The target is the outer membrane protein assembly factor BamC, from Pseudomonadota.

Target sequence: MNNSCCRSLAIASLCILLVGCYKAFPPVKSANVTHWQDGKPQATAQQLDPEQVKKLSDWLQSHRWGWHPVMATYQPSRLVWINHADDTKTSANLMKKVITVGQHQRSLSETESQELHSIIGAQEGG

Starting minibinder sequence: QSALEIIGLFAEFASKHPSPGLQRGYQQLLELAFENGDTEETRKKFLKIMATYMEMWKKENKEND

Structure prediction before any mutation:
Amino acid sequence: MNNSCCRSLAIASLCILLVGCYKAFPPVKSANVTHWQDGKPQATAQQLDPEQVKKLSDWLQSHRWGWHPVMATYQPSRLVWINHADDTKTSANLMKKVITVGQHQRSLSETESQELHSIIGAQEGG
Amino acid sequence: QSALEIIGLFAEFASKHPSPGLQRGYQQLLELAFENGDTEETRKKFLKIMATYMEMWKKENKEND
């Protein structure tokens, strides 16, 4: 049995997965959030304060893996309007188990979901 | 009526009828609202965008019947 061939296939497969799942978003400069329930907006947009902005930016900078292209249209839950430090703009949709940021989406663990909802001042069910 | 309500209605429809065209239309609505805010002009553009993508979606589904 050729261990070199099997090891090379395993390494190549890992490299492909790692490249395809990595996304480095620009740092967040400012953001606001609208809260939704049952497909309806619940209030006017609320600006994130500097501490929330830093936490959101740091969260995205520390969670660069697991992103893939958006595969479906999701109803808004916590719609976050992001101005990045490089002046690009994206919309993010924070749901209970998934977050979309621009054209990318990522599954969220229960802990990750709670962290993000806490950062933007929201409850998950909500 | 509002831009956010229109976005919500379109997202509901597009979530139930997945297609790359409807996803692209949804993203256009989000970008327009973010860039221009909730104005009468923005809402008019929203309705035109929705009509365009809904018509395209209807033609695609009619041809596949």
């Amino acid at each position: 049995m050729n261990n070199s061939c099997c090891r090379s296939l395993a390494i190549a497969s890992l490299c492909i997965l790692l490249v395809g799942c990595y996304k480095a978003f620009p740092p967040v400069k400012s953001a606001n959030v609208t809260h939704w329930q049952d497909g309806k907006p619940q209030a006017t947009a609320q600006q994130l304060d500097p501490e929330q902005v830093k936490k959101l930016s740091d969260w995205l900078q520390s969670h660069r893996w697991g992103w893939h292209p958006v595969m479906a249209t999701y109803q808004p839950s916590r719609l976050v309007w992001i101005n990045h430090a490089d002046d690009t703009k994206t919309s993010a949709n924070l749901m209970k188990k998934v977050i979309t940021v621009g054209q990318h989406q990522r599954s969220l663990s229960e802990t990750e979901s709670q962290e993000l909802h806490s950062i933007i001042g929201a409850q998950e069910g909500g | 009526q509002s831009a956010l309500e229109i976005i919500g209605l379109f997202a509901e429809f597009a979530s139930k009828h997945p297609s790359p065209g409807l996803q692209r239309g949804y993203q256009q609505l989000l970008e327009l609202a973010f860039e221009n805010g909730d104005t009468e002009e923005t809402r008019k553009k929203f309705l035109k965008i929705m009509a365009t993508y809904m018509e395209m979606w209807k033609k695609e589904n009619k041809e596949n019947d």

Every structure and every change in binding described here is a computational prediction, and none has been checked by measurement.

## Variant 1: A14L/Q27N

The starting design is our template. Its Ala14, on helix 1, rests against target Thr73, while Gln27, on helix 2, grazes target Ser91, Gly102 and Gln103. When we examine predicted binding for A14L/Q27N, the result is a large loss relative to the template. The binder no longer has a reliable placement on the target. Leucine may be too bulky beside Thr73, but the shorter amide at position 27 could also be responsible.

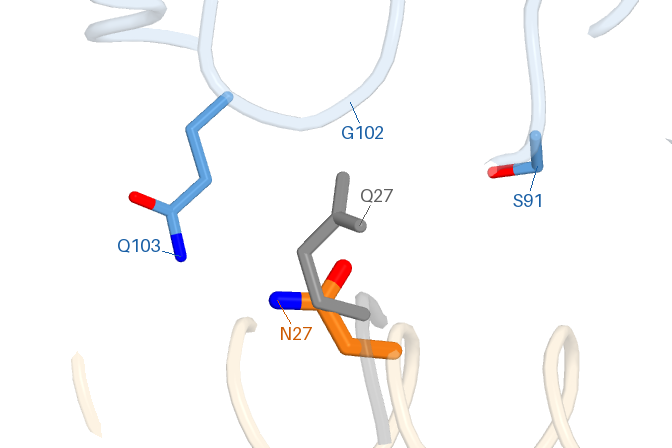
Q27N is shown near target Ser91, Gly102 and Gln103, with the old side chain gray, the new one orange and target residues blue. In every panel, a dashed line is a polar contact in that particular model; a bond that most other predictions lack is treated as absent in the text.

## Variant 2: Q23I/F34H

On helix 2, Gln23 lies against target Thr73 and hydrogen-bonds to its side chain and backbone. Phe34 covers target strand residues Trp81, Ile82, Asn83, Lys89 and Thr90. Under Q23I/F34H, predicted affinity holds about steady, and the template stays.

Ile23 trades the hydrogen bonds for packing on target Met71 and Ala72. His34 keeps most of the ring contacts and hydrogen-bonds to Asn83 and the Thr90 backbone. Elsewhere, binder Leu4 reaches Trp81 and binder Glu12 leaves target Gln75. These gains and losses may cancel.

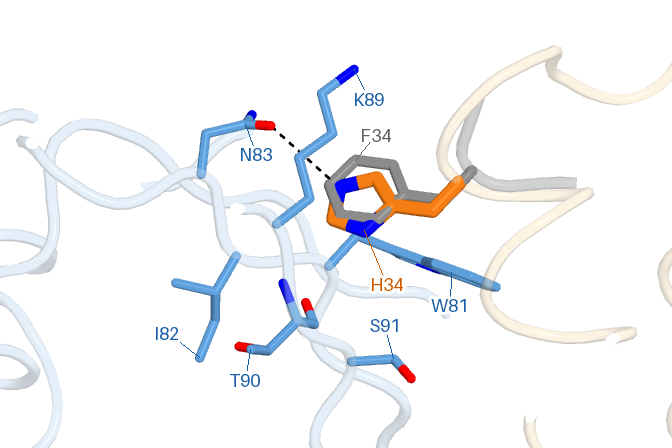
F34H is shown among target Trp81, Ile82, Asn83, Lys89, Thr90 and Ser91.

## Variant 3: L30W/F34S

Leu30 sits against target Leu79, one helical turn from Phe34 and its patch around target Trp81. Judged against the template, the modelled hold of L30W/F34S is far looser. No dependable bound arrangement emerges. Serine probably leaves the patch uncovered, and tryptophan may crowd Leu79, though I cannot separate the two effects.

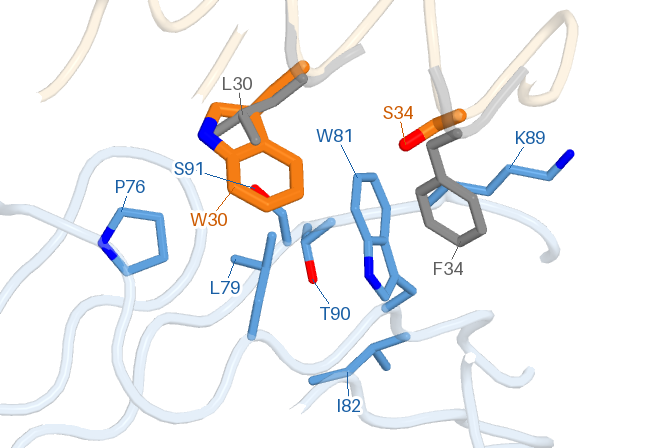
L30W/F34S is laid onto the template's pose, near target Pro76, Leu79, Trp81 and Lys89.

## Variant 4: A14Q/Y26R

Ala14 and Tyr26 converge on target Thr73 from helices 1 and 2. With A14Q/Y26R, the binder is predicted to grip the target far worse. Its docking is too uncertain to read contacts from. A methyl group and an aromatic ring plausibly make a snug seat for threonine, which long, flexible, polar side chains would struggle to reproduce.

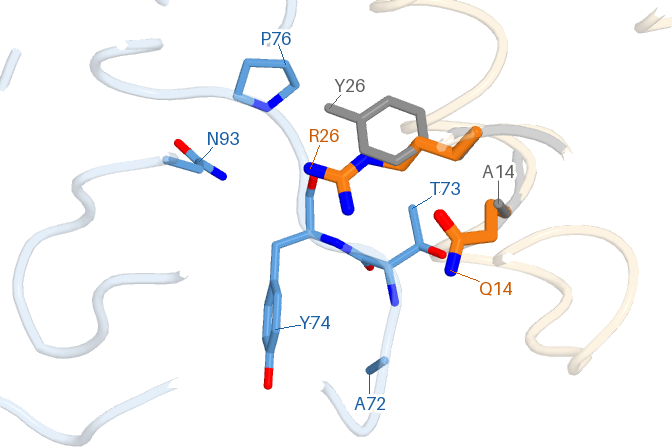
A14Q/Y26R is laid onto the template's pose, near target Ala72, Thr73, Tyr74 and Pro76.

## Variant 5: E5S

Glu5, near the start of helix 1, leans on Pro41 in a target loop. Swapping in E5S is expected to leave an equally good binder, so the template is kept. Ser5 makes no lasting contact with the target, which suggests that the packing between glutamate and proline contributes little.

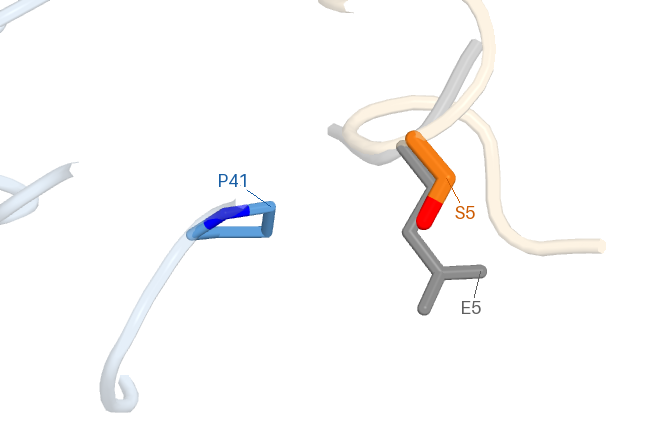
E5S is shown with target Pro41.

## Variant 6: A11E/E35D

Ala11, on helix 1, lightly brushes the target loop from Thr73 to Pro76, and Glu35, on helix 2, forms a salt bridge with target Lys89. For A11E/E35D, computed binding shows a large loss relative to the template. There is no trustworthy complex to inspect. Glutamate may force bulk and charge against the loop, while aspartate keeps the charge at position 35 but may fall short of the lysine.

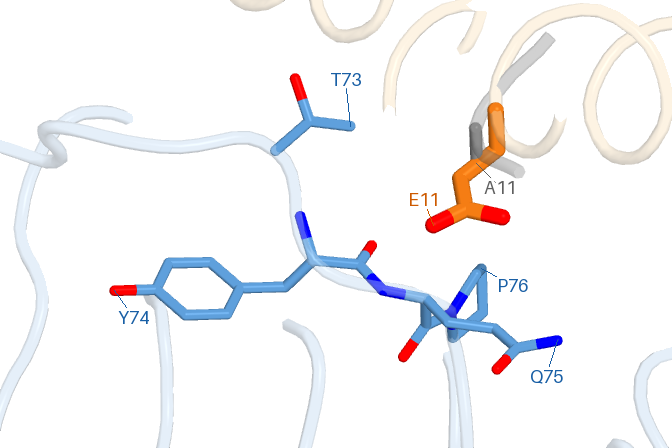
A11E is shown beside target Thr73, Tyr74, Gln75 and Pro76.

## Variant 7: Q23W/F34W

Tryptophan replaces both Gln23, the hydrogen-bonding partner of target Thr73, and Phe34, on the patch around target Trp81. Under Q23W/F34W, predicted affinity goes down.

Trp23 spreads over target Val70, Met71, Ala72 and Gln103, without the bonds to Thr73. Trp34 retains target Trp81, Ile82, Asn83 and Lys89 but loses Thr90. The new packing apparently fails to repay what is given up, although either substitution could carry the cost.

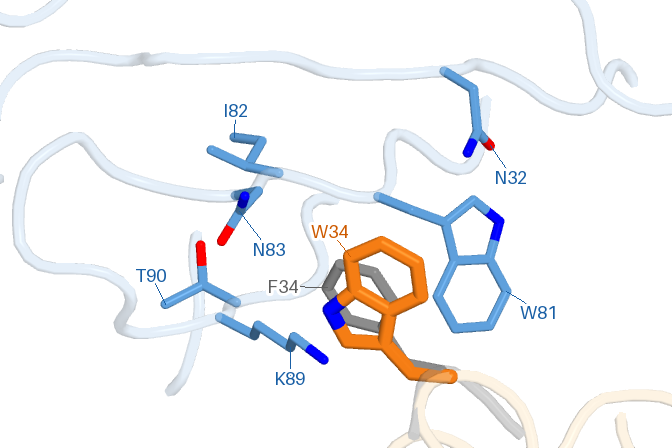
F34W is shown with target Trp81, Ile82, Asn83, Lys89 and Thr90.

## Variant 8: A11W

Here Ala11, which only skims the target's Thr73 to Pro76 loop, changes alone. Against the template, the predicted hold of A11W is much looser. The binder finds no convincing position. I infer that there is little room beside this loop, which would also fit the loss with A11E/E35D.

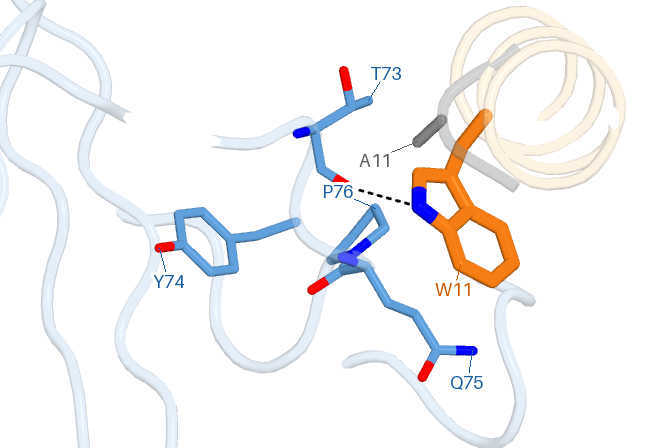
A11W is shown beside target Thr73, Tyr74, Gln75 and Pro76.

## Variant 9: Q27T

Gln27 has only glancing contact with target Ser91, Gly102 and Gln103. With Q27T, the modelled binder grips the target worse. Thr27 just reaches Gln103, and binder Gln23, a turn away, loses a hydrogen bond to target Thr73. Threonine is shorter, branched and less comfortable in a helix, so it may disturb how helix 2 presents Gln23.

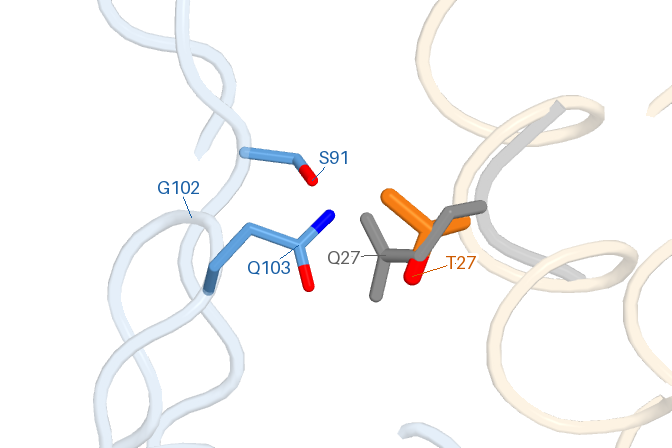
Q27T is shown near target Ser91, Gly102 and Gln103.

## Variant 10: G8K

Gly8, on helix 1, is just in touch with target Trp36 and Gly39. Swapping in G8K is predicted to leave a far weaker binder. No well-defined complex results. Lysine normally suits a helix better than glycine does, so the likelier trouble is space: having no side chain may let the helix approach this target loop closely.

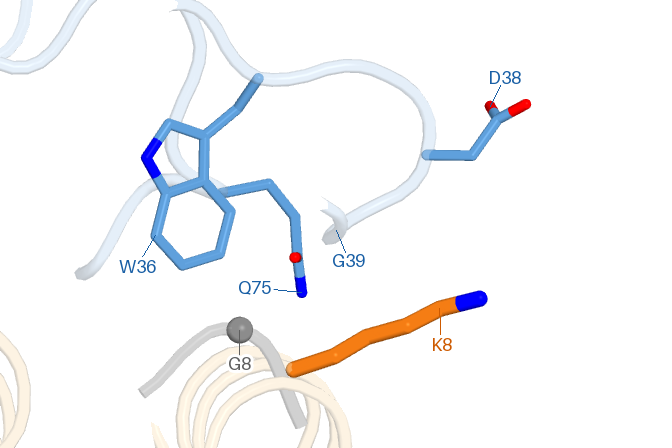
G8K is shown with target Trp36, Asp38, Gly39 and Gln75.

## Variant 11: Q23F/E35S

Gln23 and Glu35 make polar links at opposite ends of helix 2, to target Thr73 and Lys89 respectively. Predicted binding for Q23F/E35S comes out as a large loss against the template. The binder's placement becomes uncertain. Phenylalanine cannot make glutamine's hydrogen bonds, nor serine a salt bridge. Since the Ile23 and Trp23 variants still dock, I suspect the missing bridge, but no variant isolates it.

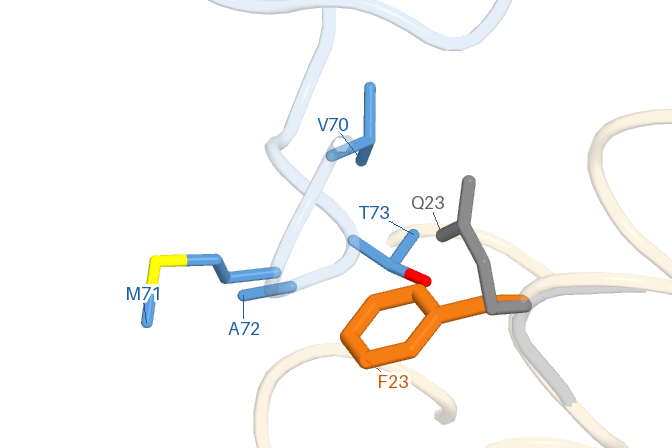
Q23F is laid onto the template's pose, beside target Val70, Met71, Ala72 and Thr73.

## Variant 12: L30T/F34L

Leu30 meets target Leu79, and Phe34 lies across the strands bearing target Trp81 and Lys89. Under L30T/F34L, computed affinity drops steeply. The variant cannot be placed with confidence. Both substitutions reduce nonpolar surface, and leucine lacks a flat ring, so helix 2 probably fits the strands less well.

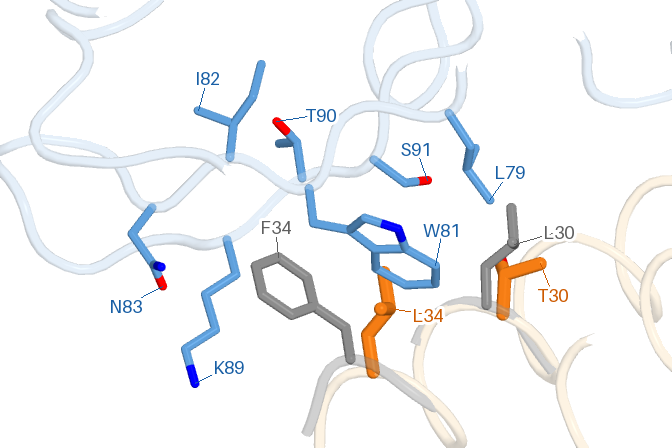
L30T/F34L is laid onto the template's pose, near target Leu79, Trp81, Asn83 and Lys89.

## Variant 13: E5D

This substitution shortens Glu5, which touches target Pro41, while preserving its charge. Judged against the template, the predicted hold of E5D is neither firmer nor looser, and it is not carried forward. Asp5 scarcely reaches Pro41, while binder Ile7 picks up target Trp36. As with serine, position 5 looks tolerant.

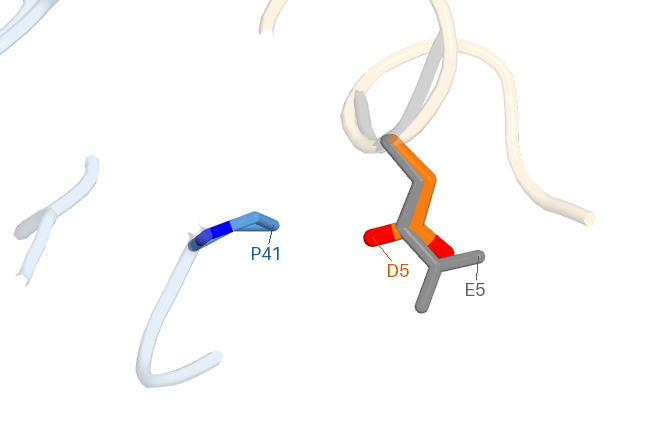
E5D is shown with target Pro41.

## Variant 14: L9E/F34H

Leu9, on helix 1, has no persistent target contact, whereas Phe34 occupies the patch around target Trp81 and Asn83. With L9E/F34H, the binder is predicted to grip the target better, and this variant becomes the template.

His34 packs against target Trp81, Ile82 and Lys89 and hydrogen-bonds to Asn83, while Glu9 stays off the interface. Histidine offers a flat ring with polar nitrogens, a reasonable match for a partly aromatic, partly polar patch. Glu9 may help by replacing an exposed greasy side chain. F34H gave only parity alongside Q23I, however, and neither substitution is tested alone, so the credit belongs to the pair.

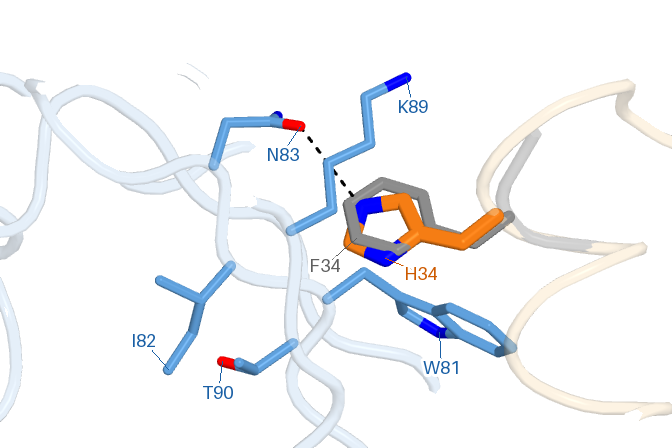
F34H is shown among target Trp81, Ile82, Asn83, Lys89 and Thr90.

## Variant 15: L4R/E5Q

In the new template, Leu4 nestles among target Trp36, Pro41 and Trp81, and Glu5 also touches Pro41. Swapping in L4R/E5Q is expected to leave a much weaker binder. No reliable binding mode remains. Because position 5 accepts serine and aspartate, the likelier cause is arginine bringing a charge into a nonpolar cluster.

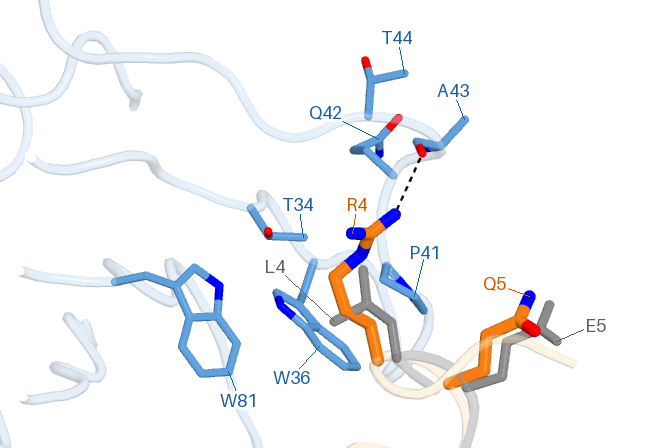
L4R/E5Q is shown near target Thr34, Trp36, Pro41 and Trp81.

## Variant 16: L4N/A11T

Leu4 contacts target Trp36, Pro41 and Trp81, while Ala11 skirts the target's Thr73 loop. When binding is computed for L4N/A11T, the result is a large loss relative to the template. The complex is too poorly defined to assign contacts. Asparagine is probably too polar for the tryptophans, and threonine may be too wide for position 11. Both readings agree with earlier variants.

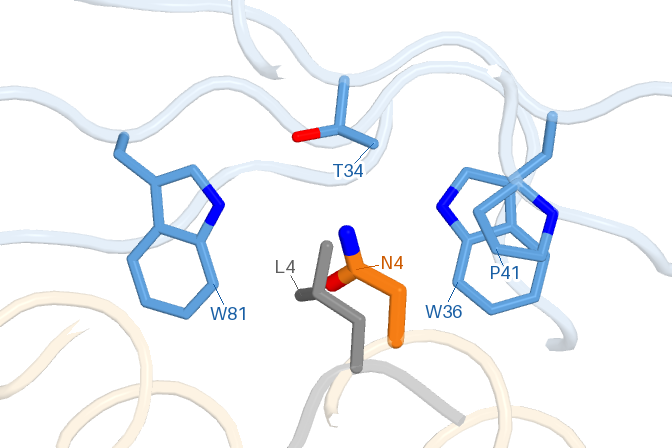
L4N is shown with target Thr34, Trp36, Pro41 and Trp81.

## Variant 17: Y26S

Tyr26, which lies against target Thr73, now changes alone. Under Y26S, predicted affinity falls sharply. The binder has no settled position on the target. The ring may be needed to cover Thr73, to brace the binder's own helices, or both, and its removal could also help explain the loss with A14Q/Y26R.

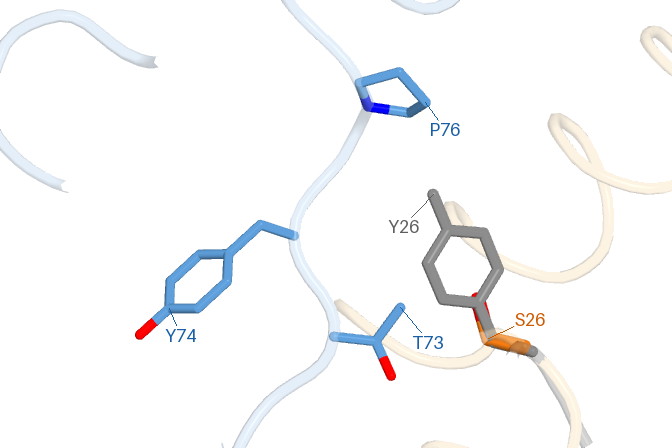
Y26S is laid onto the template's pose, beside target Thr73, Tyr74 and Pro76.

## Variant 18: F46M

Phe46 sits on helix 3 and makes no sustained contact with the target. Judged against the template, the modelled hold of F46M is far firmer, and the substitution is kept. Met46 also stays off the target, but binder Ile7 now packs against target Trp81. A flexible methionine might let the helices settle differently, though the contacts alone do not explain so large a gain.

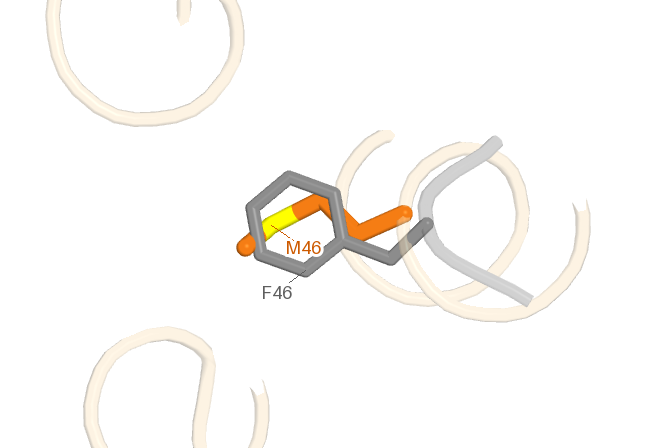
F46M is shown, with no target residue close enough to draw.

## The resulting design

The best design is L9E/F34H/F46M, which has a confidently modelled interface and is predicted to bind far better than the start.

Final sequence: QSALEIIGEFAEFASKHPSPGLQRGYQQLLELAHENGDTEETRKKMLKIMATYMEMWKKENKEND

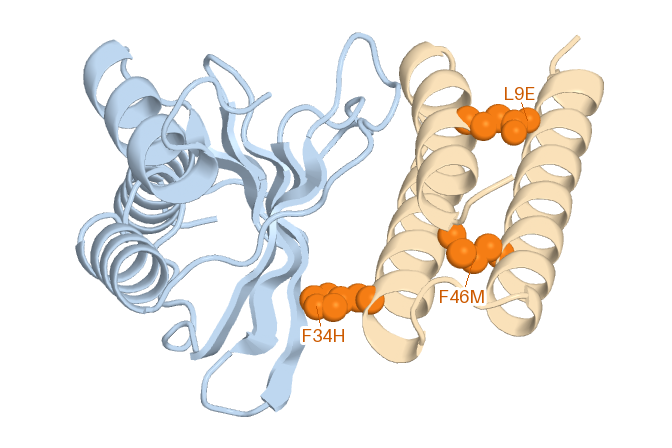
The whole final complex is shown with the target pale blue, the binder pale orange and the side chains of L9E/F34H/F46M as orange spheres.

## What this target wants

The predictions favor nonpolar side chains around the target's tryptophans. In the final design, binder Leu4 meets target Thr34, Trp36 and Pro41, Ile7 spans Trp36 and Trp81, and Leu30 and Ala33 also rest on Trp81. Next to them, binder position 34 appears to suit a modest ring, with histidine adding a hydrogen bond to target Asn83. Binder Glu35 pairs with target Lys89 and seems worth keeping, although it is never changed alone.

At target Thr73, the favored binder arrangement is a small Ala14, an aromatic Tyr26 and a hydrogen-bonding Gln23, with Gln27 retained nearby. Position 23 has some latitude, since isoleucine is tolerated alongside His34, and position 5 accepts shorter polar residues.

The predictions argue against enlarging binder Gly8 or Ala11, however slight their contacts look, against polar residues at position 4, and against stripping the ring from position 26 or changing Leu30 while removing the ring at 34. They also reward looking beyond the interface: Glu9 is part of a favorable pair, and Met46 brings the largest predicted gain without any steady contact with the target.